The target is an EthD family reductase from the Terrabacteria group, possibly a single domain of the full protein.

Target sequence: MPVSMMAIYRRPEGGEEALETFRRRYAEEHLPLIREVPGLRSIRVERIAHAFNETDIVMIAELMFDNRAALDAGMASDQMRAAARNLREIAPGLATVLVLEPEPLTPTTGSSTVLDVLLEPEEDSAQQASGASLDAGFGRPEDDK

The binder is an 88-residue minibinder with this starting sequence: QLSFAAYFLFGLPAEGDPRETYRSMSRAERRRARAYSAFYAEFSGDPEVLAVAEEIEEAEEEAGGEPTEETARLHVRFVALVRRRAAQ

Predicted complex (target, then binder):
């Protein structure tokens, strides 16, 4: 069952110049360190295109692993330790870092919601824009039973 | 009680006696707790937290992955340091 580690970044002090510096250092220093973490299957990094409430969140990164054991092995790696150090250097006090697990929800056996049908088809990555229709609960169980 | 150490390290409150929790963990759970502690130590940059995380790694390697009085004591100290920082 896939699991993830998530980092949520707040806006640095110092206006747009500081924000641009953070984004550059993230791309040039941090991301290459993260890509070396053993067991990492994919990383998705997104900036906020629109916020419906006042927020200082400027960027979200999600690191996907095949299962909790793979995530734990990645967490144990020297590569992740180097990434953690770099994170403190580029985003001091700005990151909230979470290890996520599926929410234990009751599966809907024998019936599909309209959302499940609409999300099913072609490119799951292309359907991420409909993430609001994918129950936002991170604990949704893998359910092929 | 593995979740106690992991939740505390990532800002979630936890209950219970950390010494008893640590000693009741499986080998896999202790390995996870060590990895999460090392990550937190680097992320925090606190010299005292970093020092205790290093001591834990050394003591657990010497113990071959089994709990000892030394590894349990270090874990309790680590949790106390993290709790102190969370209270600030």
């Amino acid at each position: 069952m896939p699991v993830s580690m998530m980092a949520i970044y707040r806006r640095p002090e110092g206006g747009e110049e500081a924000l641009e510096t953070f984004r550059r250092r993230y791309a040039e220093e941090h991301l290459p360190l993260i890509r070396e973490v053993p067991g990492l299957r994919s990383i998705r990094v997104e900036r906020i295109a629109h916020a419906f409430n006042e927020t200082d969140i400027v960027m979200i990164a999600e690191l996907m692993f095949d299962n909790r054991a793979a995530l734990d092995a990645g967490m144990a790696s020297d590569q992740m330790r180097a990434a953690a150090r770099n994170l403190r250097e580029i985003a001091p006090g700005l990151a909230t870092v979470l290890v996520l697990e599926p929410e234990p929800l009751t599966p809907t056996t024998g019936s599909s919601t309209v959302l499940d049908v609409l999300l099913e088809p072609e490119e799951d990555s292309a359907q991420q824009a409909s993430g609001a229709s994918l129950d936002a609960g991170f604990g949704r169980p893998e359910d092929d039973k | 009680q593995l979740s106690f150490a992991a939740y505390f390290l990532f800002g979630l409150p936890a209950e219970g006696d950390p010494r008893e929790t640590y000693r009741s963990m499986s080998r896999a759970e202790r390995r996870r707790a060590r990895a999460y502690s090392a990550f937190y130590a680097e992320f925090s940059g606190d010299p005292e937290v970093l020092a205790v995380a290093e001591e834990i790694e050394e003591a657990e390697e010497e113990a071959g992955g089994e709990p000892t009085e030394e590894t349990a004591r270090l874990h309790v100290r680590f949790v106390a340091l993290v709790r102190r920082r969370a209270a600030q």

The site on the target combines a nonpolar patch (Met5, Met75, Ala76, Met80, Ala84, Leu87, Val97 and Val99) with the charged residues Arg68, Asp72, Arg81, Arg85 and Arg88. The binder meets it mainly through its second helix. All structures here are computed, so every effect on binding is a prediction and not a measurement. Each design is built on the baseline, the best design so far, and is compared with it.

The first design makes the change F39L. The binder's Phe39, in helix 2, rests against the target's Met5, Met75, Met80, Ala84 and Val97. The change is predicted to be tolerated, with no clear gain, so the baseline stays. Leucine keeps only Met75 and Met80, but the binder shifts and its Phe43 picks up Met5 and Ala84, which may compensate.

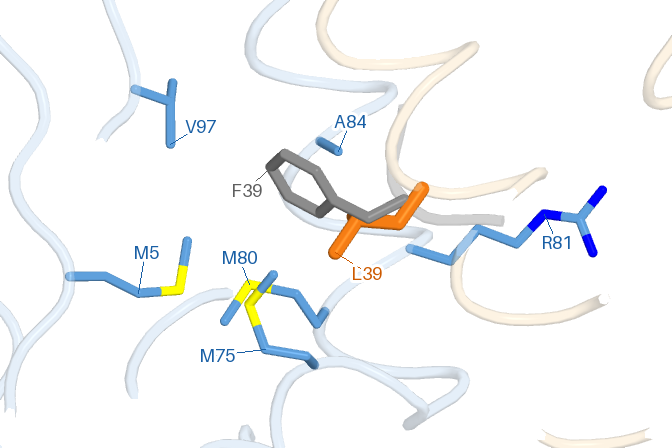
F39L beside target Met5, Met75, Met80, Ala84 and Val97, with the old side chain gray, the new one orange and target residues blue. Here and below, any dashes link polar atoms that lie close in one sampled model; the discussion ignores those that don't recur across predictions.

E42Y replaces a helix 2 glutamate that lies against the target's Arg81 and Arg85 and forms a salt bridge with the latter. The modelled interface deteriorates sharply, and no reliable binding pose emerges. A bulky, neutral ring is probably a poor substitute for a negative charge among arginines.

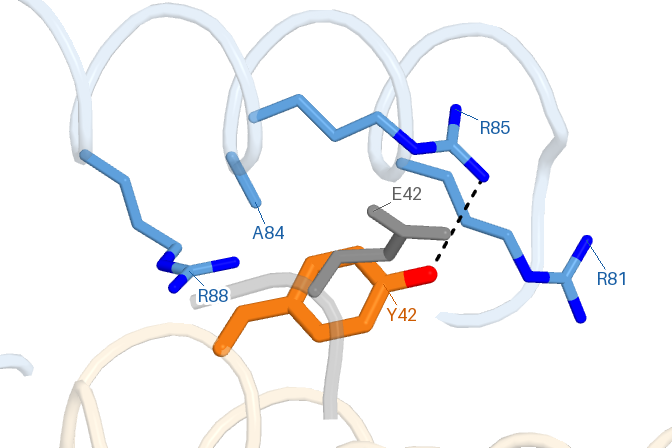
E42Y with target Arg81, Ala84, Arg85 and Arg88.

R32F changes a helix 2 arginine that forms a salt bridge with the target's Asp72 while touching the similarly charged Arg68. This is predicted to be highly damaging, and the binder cannot be placed with confidence. Losing the salt bridge may cost more than is gained by removing any repulsion.

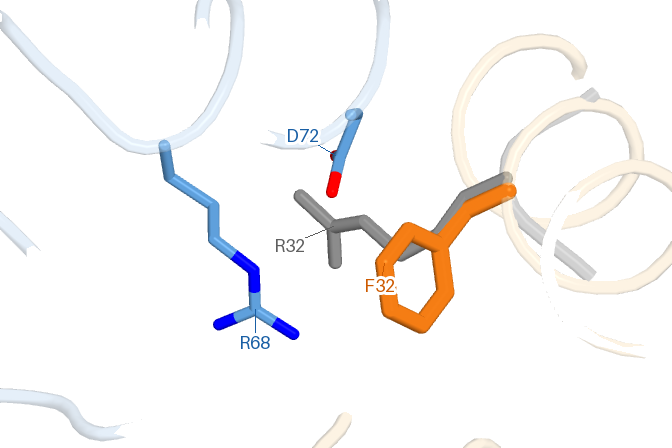
R32F laid onto the baseline pose, near target Arg68 and Asp72.

S44T adds a methyl group to a helix 2 serine that only grazes the target's Arg88. Predicted affinity increases, and this design becomes the baseline. Threonine also just brushes Arg88, while the pose moves and the binder's Ala38 loses touch with the target's Arg81. These contacts do not explain the gain.

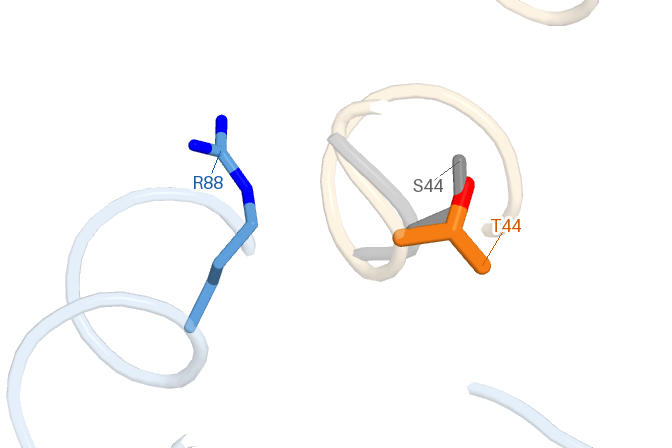
S44T next to target Arg88.

R32L puts an aliphatic side chain in place of the arginine that touches target Arg68 and pairs with Asp72. Predicted affinity decreases. Leucine still touches Asp72 but cannot pair with its charge. As the binder shifts, its Ala35 leaves the target's Met75 and its Tyr36 loses a hydrogen bond to Arg68, suggesting that Arg32 helps hold its neighbours in position.

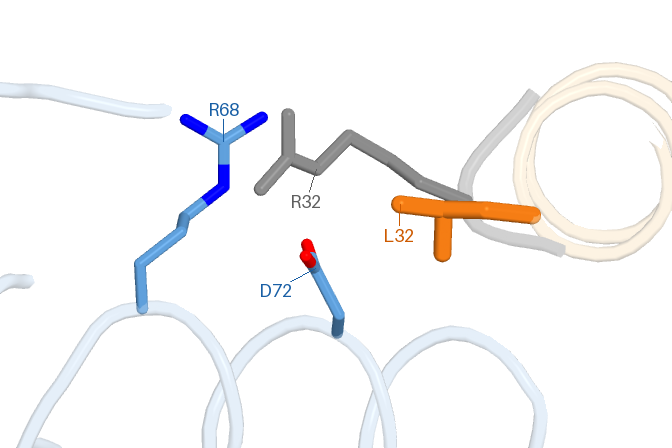
R32L with target Arg68 and Asp72.

F8Y adds a hydroxyl to a binder loop residue with no lasting target contact. The modelled interface is about as good as before, and the change is not kept. Tyrosine makes no stable contact either. In the shifted pose, the binder's Glu42 gains a salt bridge to the target's Arg88, without evident benefit.

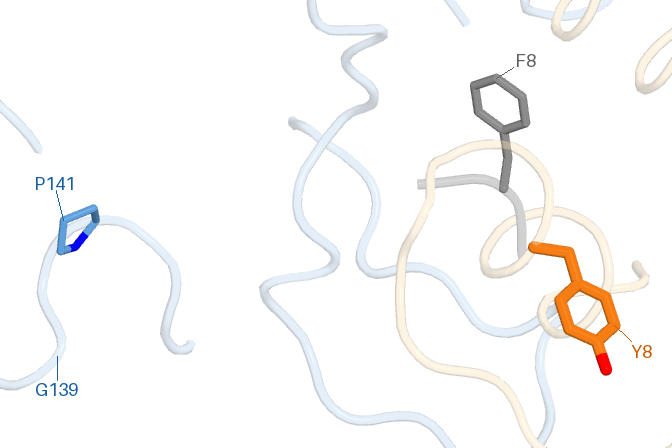
F8Y with target Gly139 and Pro141.

A5E introduces a charge at another binder loop position that does not engage the target. Predicted affinity is essentially unchanged, so the baseline stands. Although the pose moves, the glutamate finds no consistent partner on the target, which may be why it matters little.

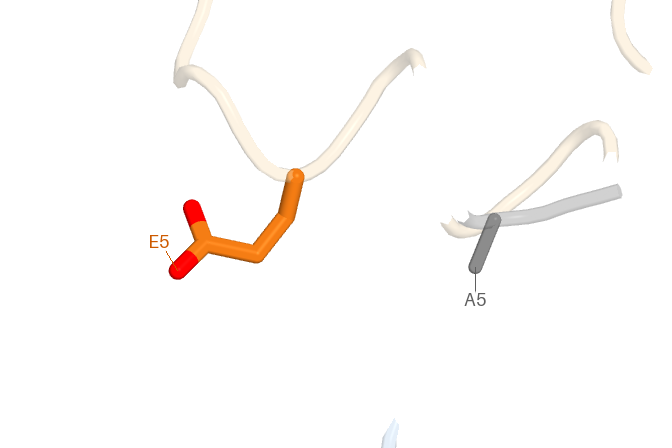
A5E with the old binder laid onto the new pose and no target residue near enough to draw.

E42L replaces the binder's Glu42, which in this baseline touches target Arg81, forms a salt bridge with Arg85 and makes a backbone hydrogen bond to Arg88. The modelled interface deteriorates. The pose shifts, and leucine retains only the contact with Arg81. Together with the tyrosine result, this suggests that the negative charge matters here.

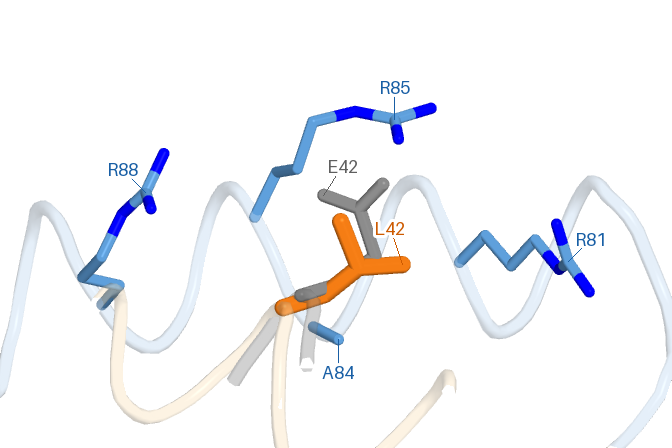
E42L among target Arg81, Ala84, Arg85 and Arg88.

R32F is now made on the baseline carrying S44T, where Arg32 still touches the target's Arg68 and pairs with Asp72. Predicted affinity decreases steeply, again without a trustworthy pose. The ring appears no better able to replace the charge in this background.

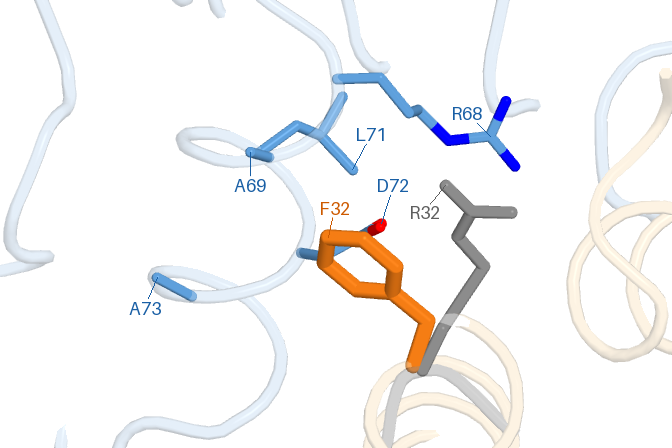
R32F laid onto the baseline pose, with target Arg68, Leu71 and Asp72.

L9D swaps a binder loop leucine, which has no persistent target contact, for aspartate. The change is predicted to be advantageous and joins S44T in the baseline. The pose shifts, but aspartate forms no lasting contact either. A charged residue may suit the loop better, though the contacts offer no explanation.

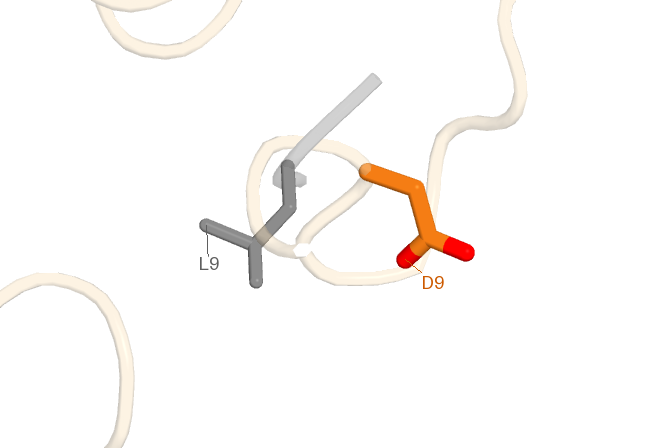
L9D with the old binder laid onto the new pose and no target residue within drawing range.

A35S adds a hydroxyl to the helix 2 alanine that sits against the target's Met75 and Ala76. Predicted affinity decreases. Serine keeps the same partners, so the likely cost is a polar group against a nonpolar surface, or serine's weaker preference for helices.

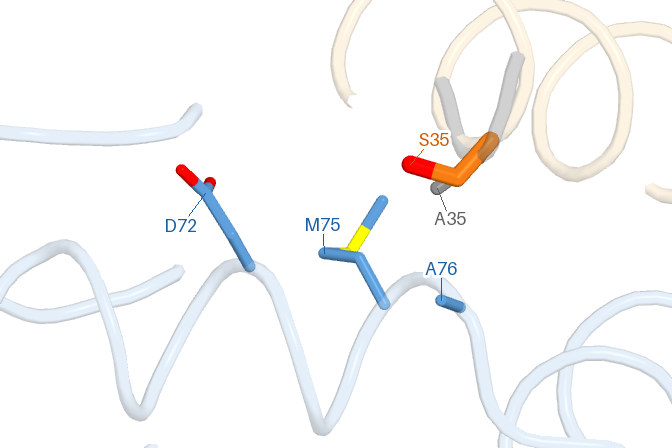
A35S beside target Asp72, Met75 and Ala76.

R32E reverses the charge of the binder residue that lies between the target's Arg68 and its salt-bridge partner, Asp72. The modelled interface deteriorates severely, leaving no dependable pose. Glutamate could in principle pair with Arg68, but trading attraction to Asp72 for repulsion probably outweighs that.

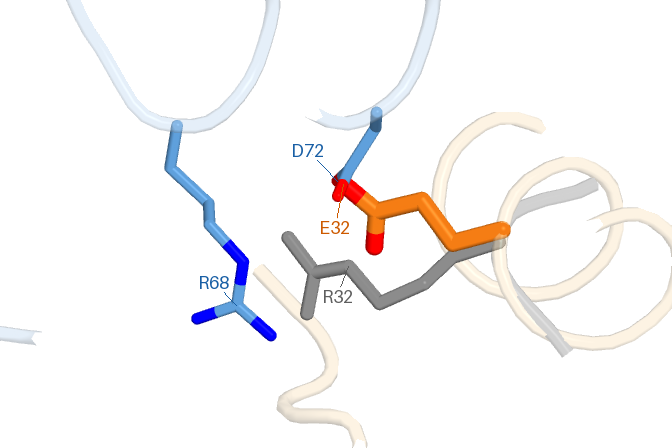
R32E laid onto the baseline pose, near target Arg68 and Asp72.

A35F places an aromatic ring where the binder's alanine meets target Met75 and Ala76. The change is predicted to be very damaging, and the binder's placement becomes uncertain. The helix probably lies too close to the target here to make room for a ring.

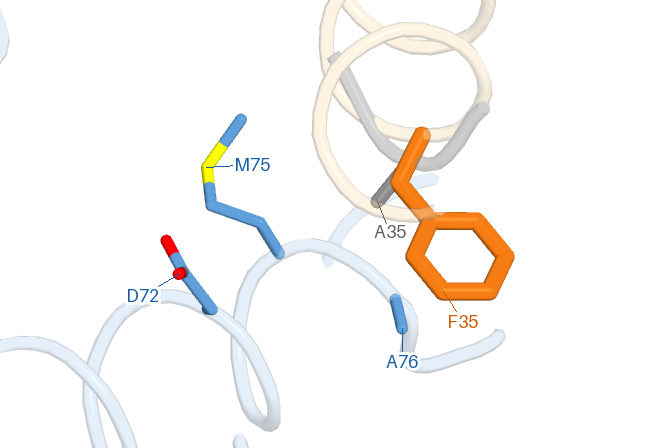
A35F with target Asp72, Met75 and Ala76.

R32T substitutes a short polar residue for the arginine that reaches target Arg68 and Asp72. Predicted affinity decreases. In a shifted pose, threonine touches only Asp72 and, like leucine, offers no salt bridge, which is the likely cause.

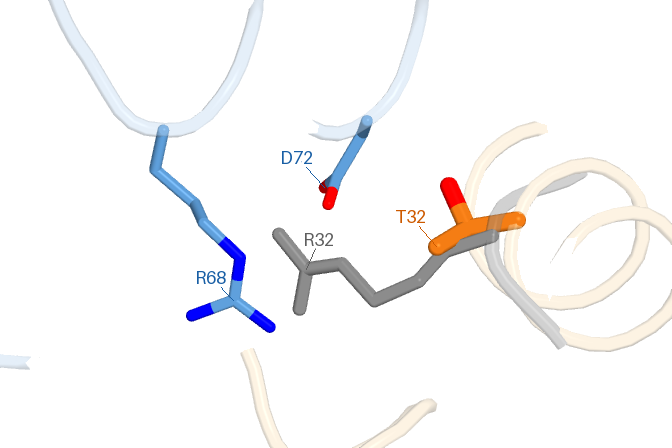
R32T near target Arg68 and Asp72.

A33M/F43L makes two changes in helix 2. The binder's Ala33 has no regular target contact, whereas its Phe43 nestles against the target's Leu87, Ala95 and Val97. The modelled interface improves, and both changes enter the baseline. Met33 makes no lasting contact, and Leu43 keeps Leu87 and Val97 while giving up Ala95. Leucine may fit this patch more comfortably, or methionine may stabilize the binder, but neither is tested alone, so neither can take the credit.

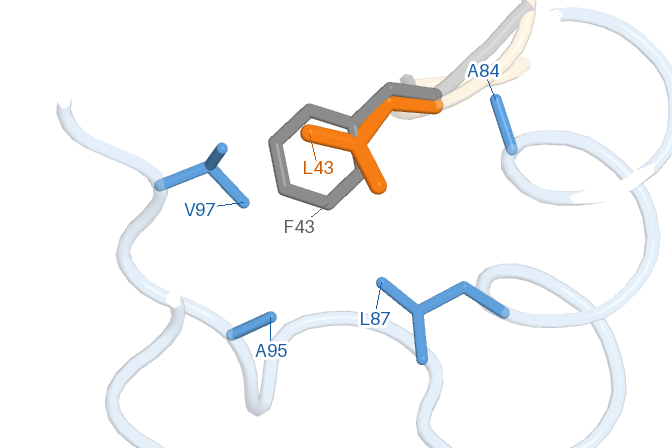
F43L against target Ala84, Leu87, Ala95 and Val97.

R32Q exchanges the arginine that touches target Arg68 and pairs with Asp72 for a neutral amide. Predicted affinity decreases greatly. Glutamine does form a hydrogen bond to Asp72, and the binder's Tyr36 gains packing against the same residue, but these apparently cannot replace the charge pair. The contacts do not show why the loss is larger than with leucine or threonine.

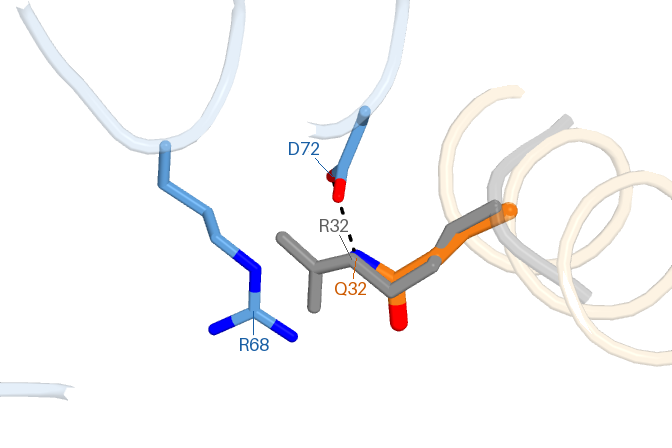
R32Q with target Arg68 and Asp72.

A35W puts tryptophan in place of the binder alanine that faces target Met75 and Ala76. This is predicted to be strongly damaging. Tryptophan touches Asp72 and Ala76 but loses Met75, as though it is too large for the space alanine fills.

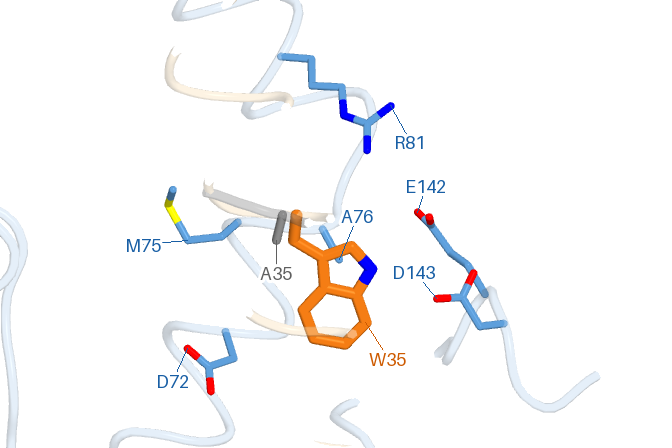
A35W near target Asp72, Met75, Ala76 and Arg81.

The best design overall carries L9D/A33M/F43L/S44T. It is predicted to bind far better than the starting design, and its interface is modelled with confidence.

Its sequence is: QLSFAAYFDFGLPAEGDPRETYRSMSRAERRRMRAYSAFYAELTGDPEVLAVAEEIEEAEEEAGGEPTEETARLHVRFVALVRRRAAQ

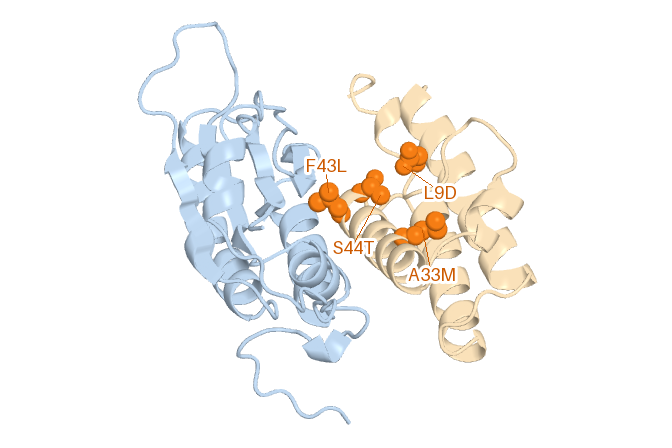
The whole final complex, with the target pale blue, the binder pale orange and the side chains that differ from the start as orange spheres.

For this target, the predictions favor a helix that covers the nonpolar patch, with complementary charges on either side. Binder position 32 prefers arginine, paired with the target's Asp72 despite the nearby Arg68. Position 42 prefers glutamate, which in the best design forms salt bridges with the target's Arg85 and Arg88. Between them, position 35 favors a small nonpolar side chain, alanine, against target Met75 and Ala76.

Binder positions 39 and 43 supply hydrophobic packing. Phe39 spans target Met5, Met75, Met80, Ala84 and Val97, although leucine is tolerated there, and Leu43 covers Leu87 and Val97. The binder's Tyr36 forms hydrogen bonds to target Arg68 and Asp72 and lies against Met75 and Val99, while Glu57 in helix 3 pairs with Arg81. Neither is varied, so their importance is inferred from contacts alone.

The predictions argue against neutral or acidic residues at position 32, hydrophobic or aromatic ones at 42, and added bulk or polarity at 35. They favor keeping these anchors while exploring positions with little or no direct contact, such as 9 and 44, where a change can help for reasons the contacts do not reveal.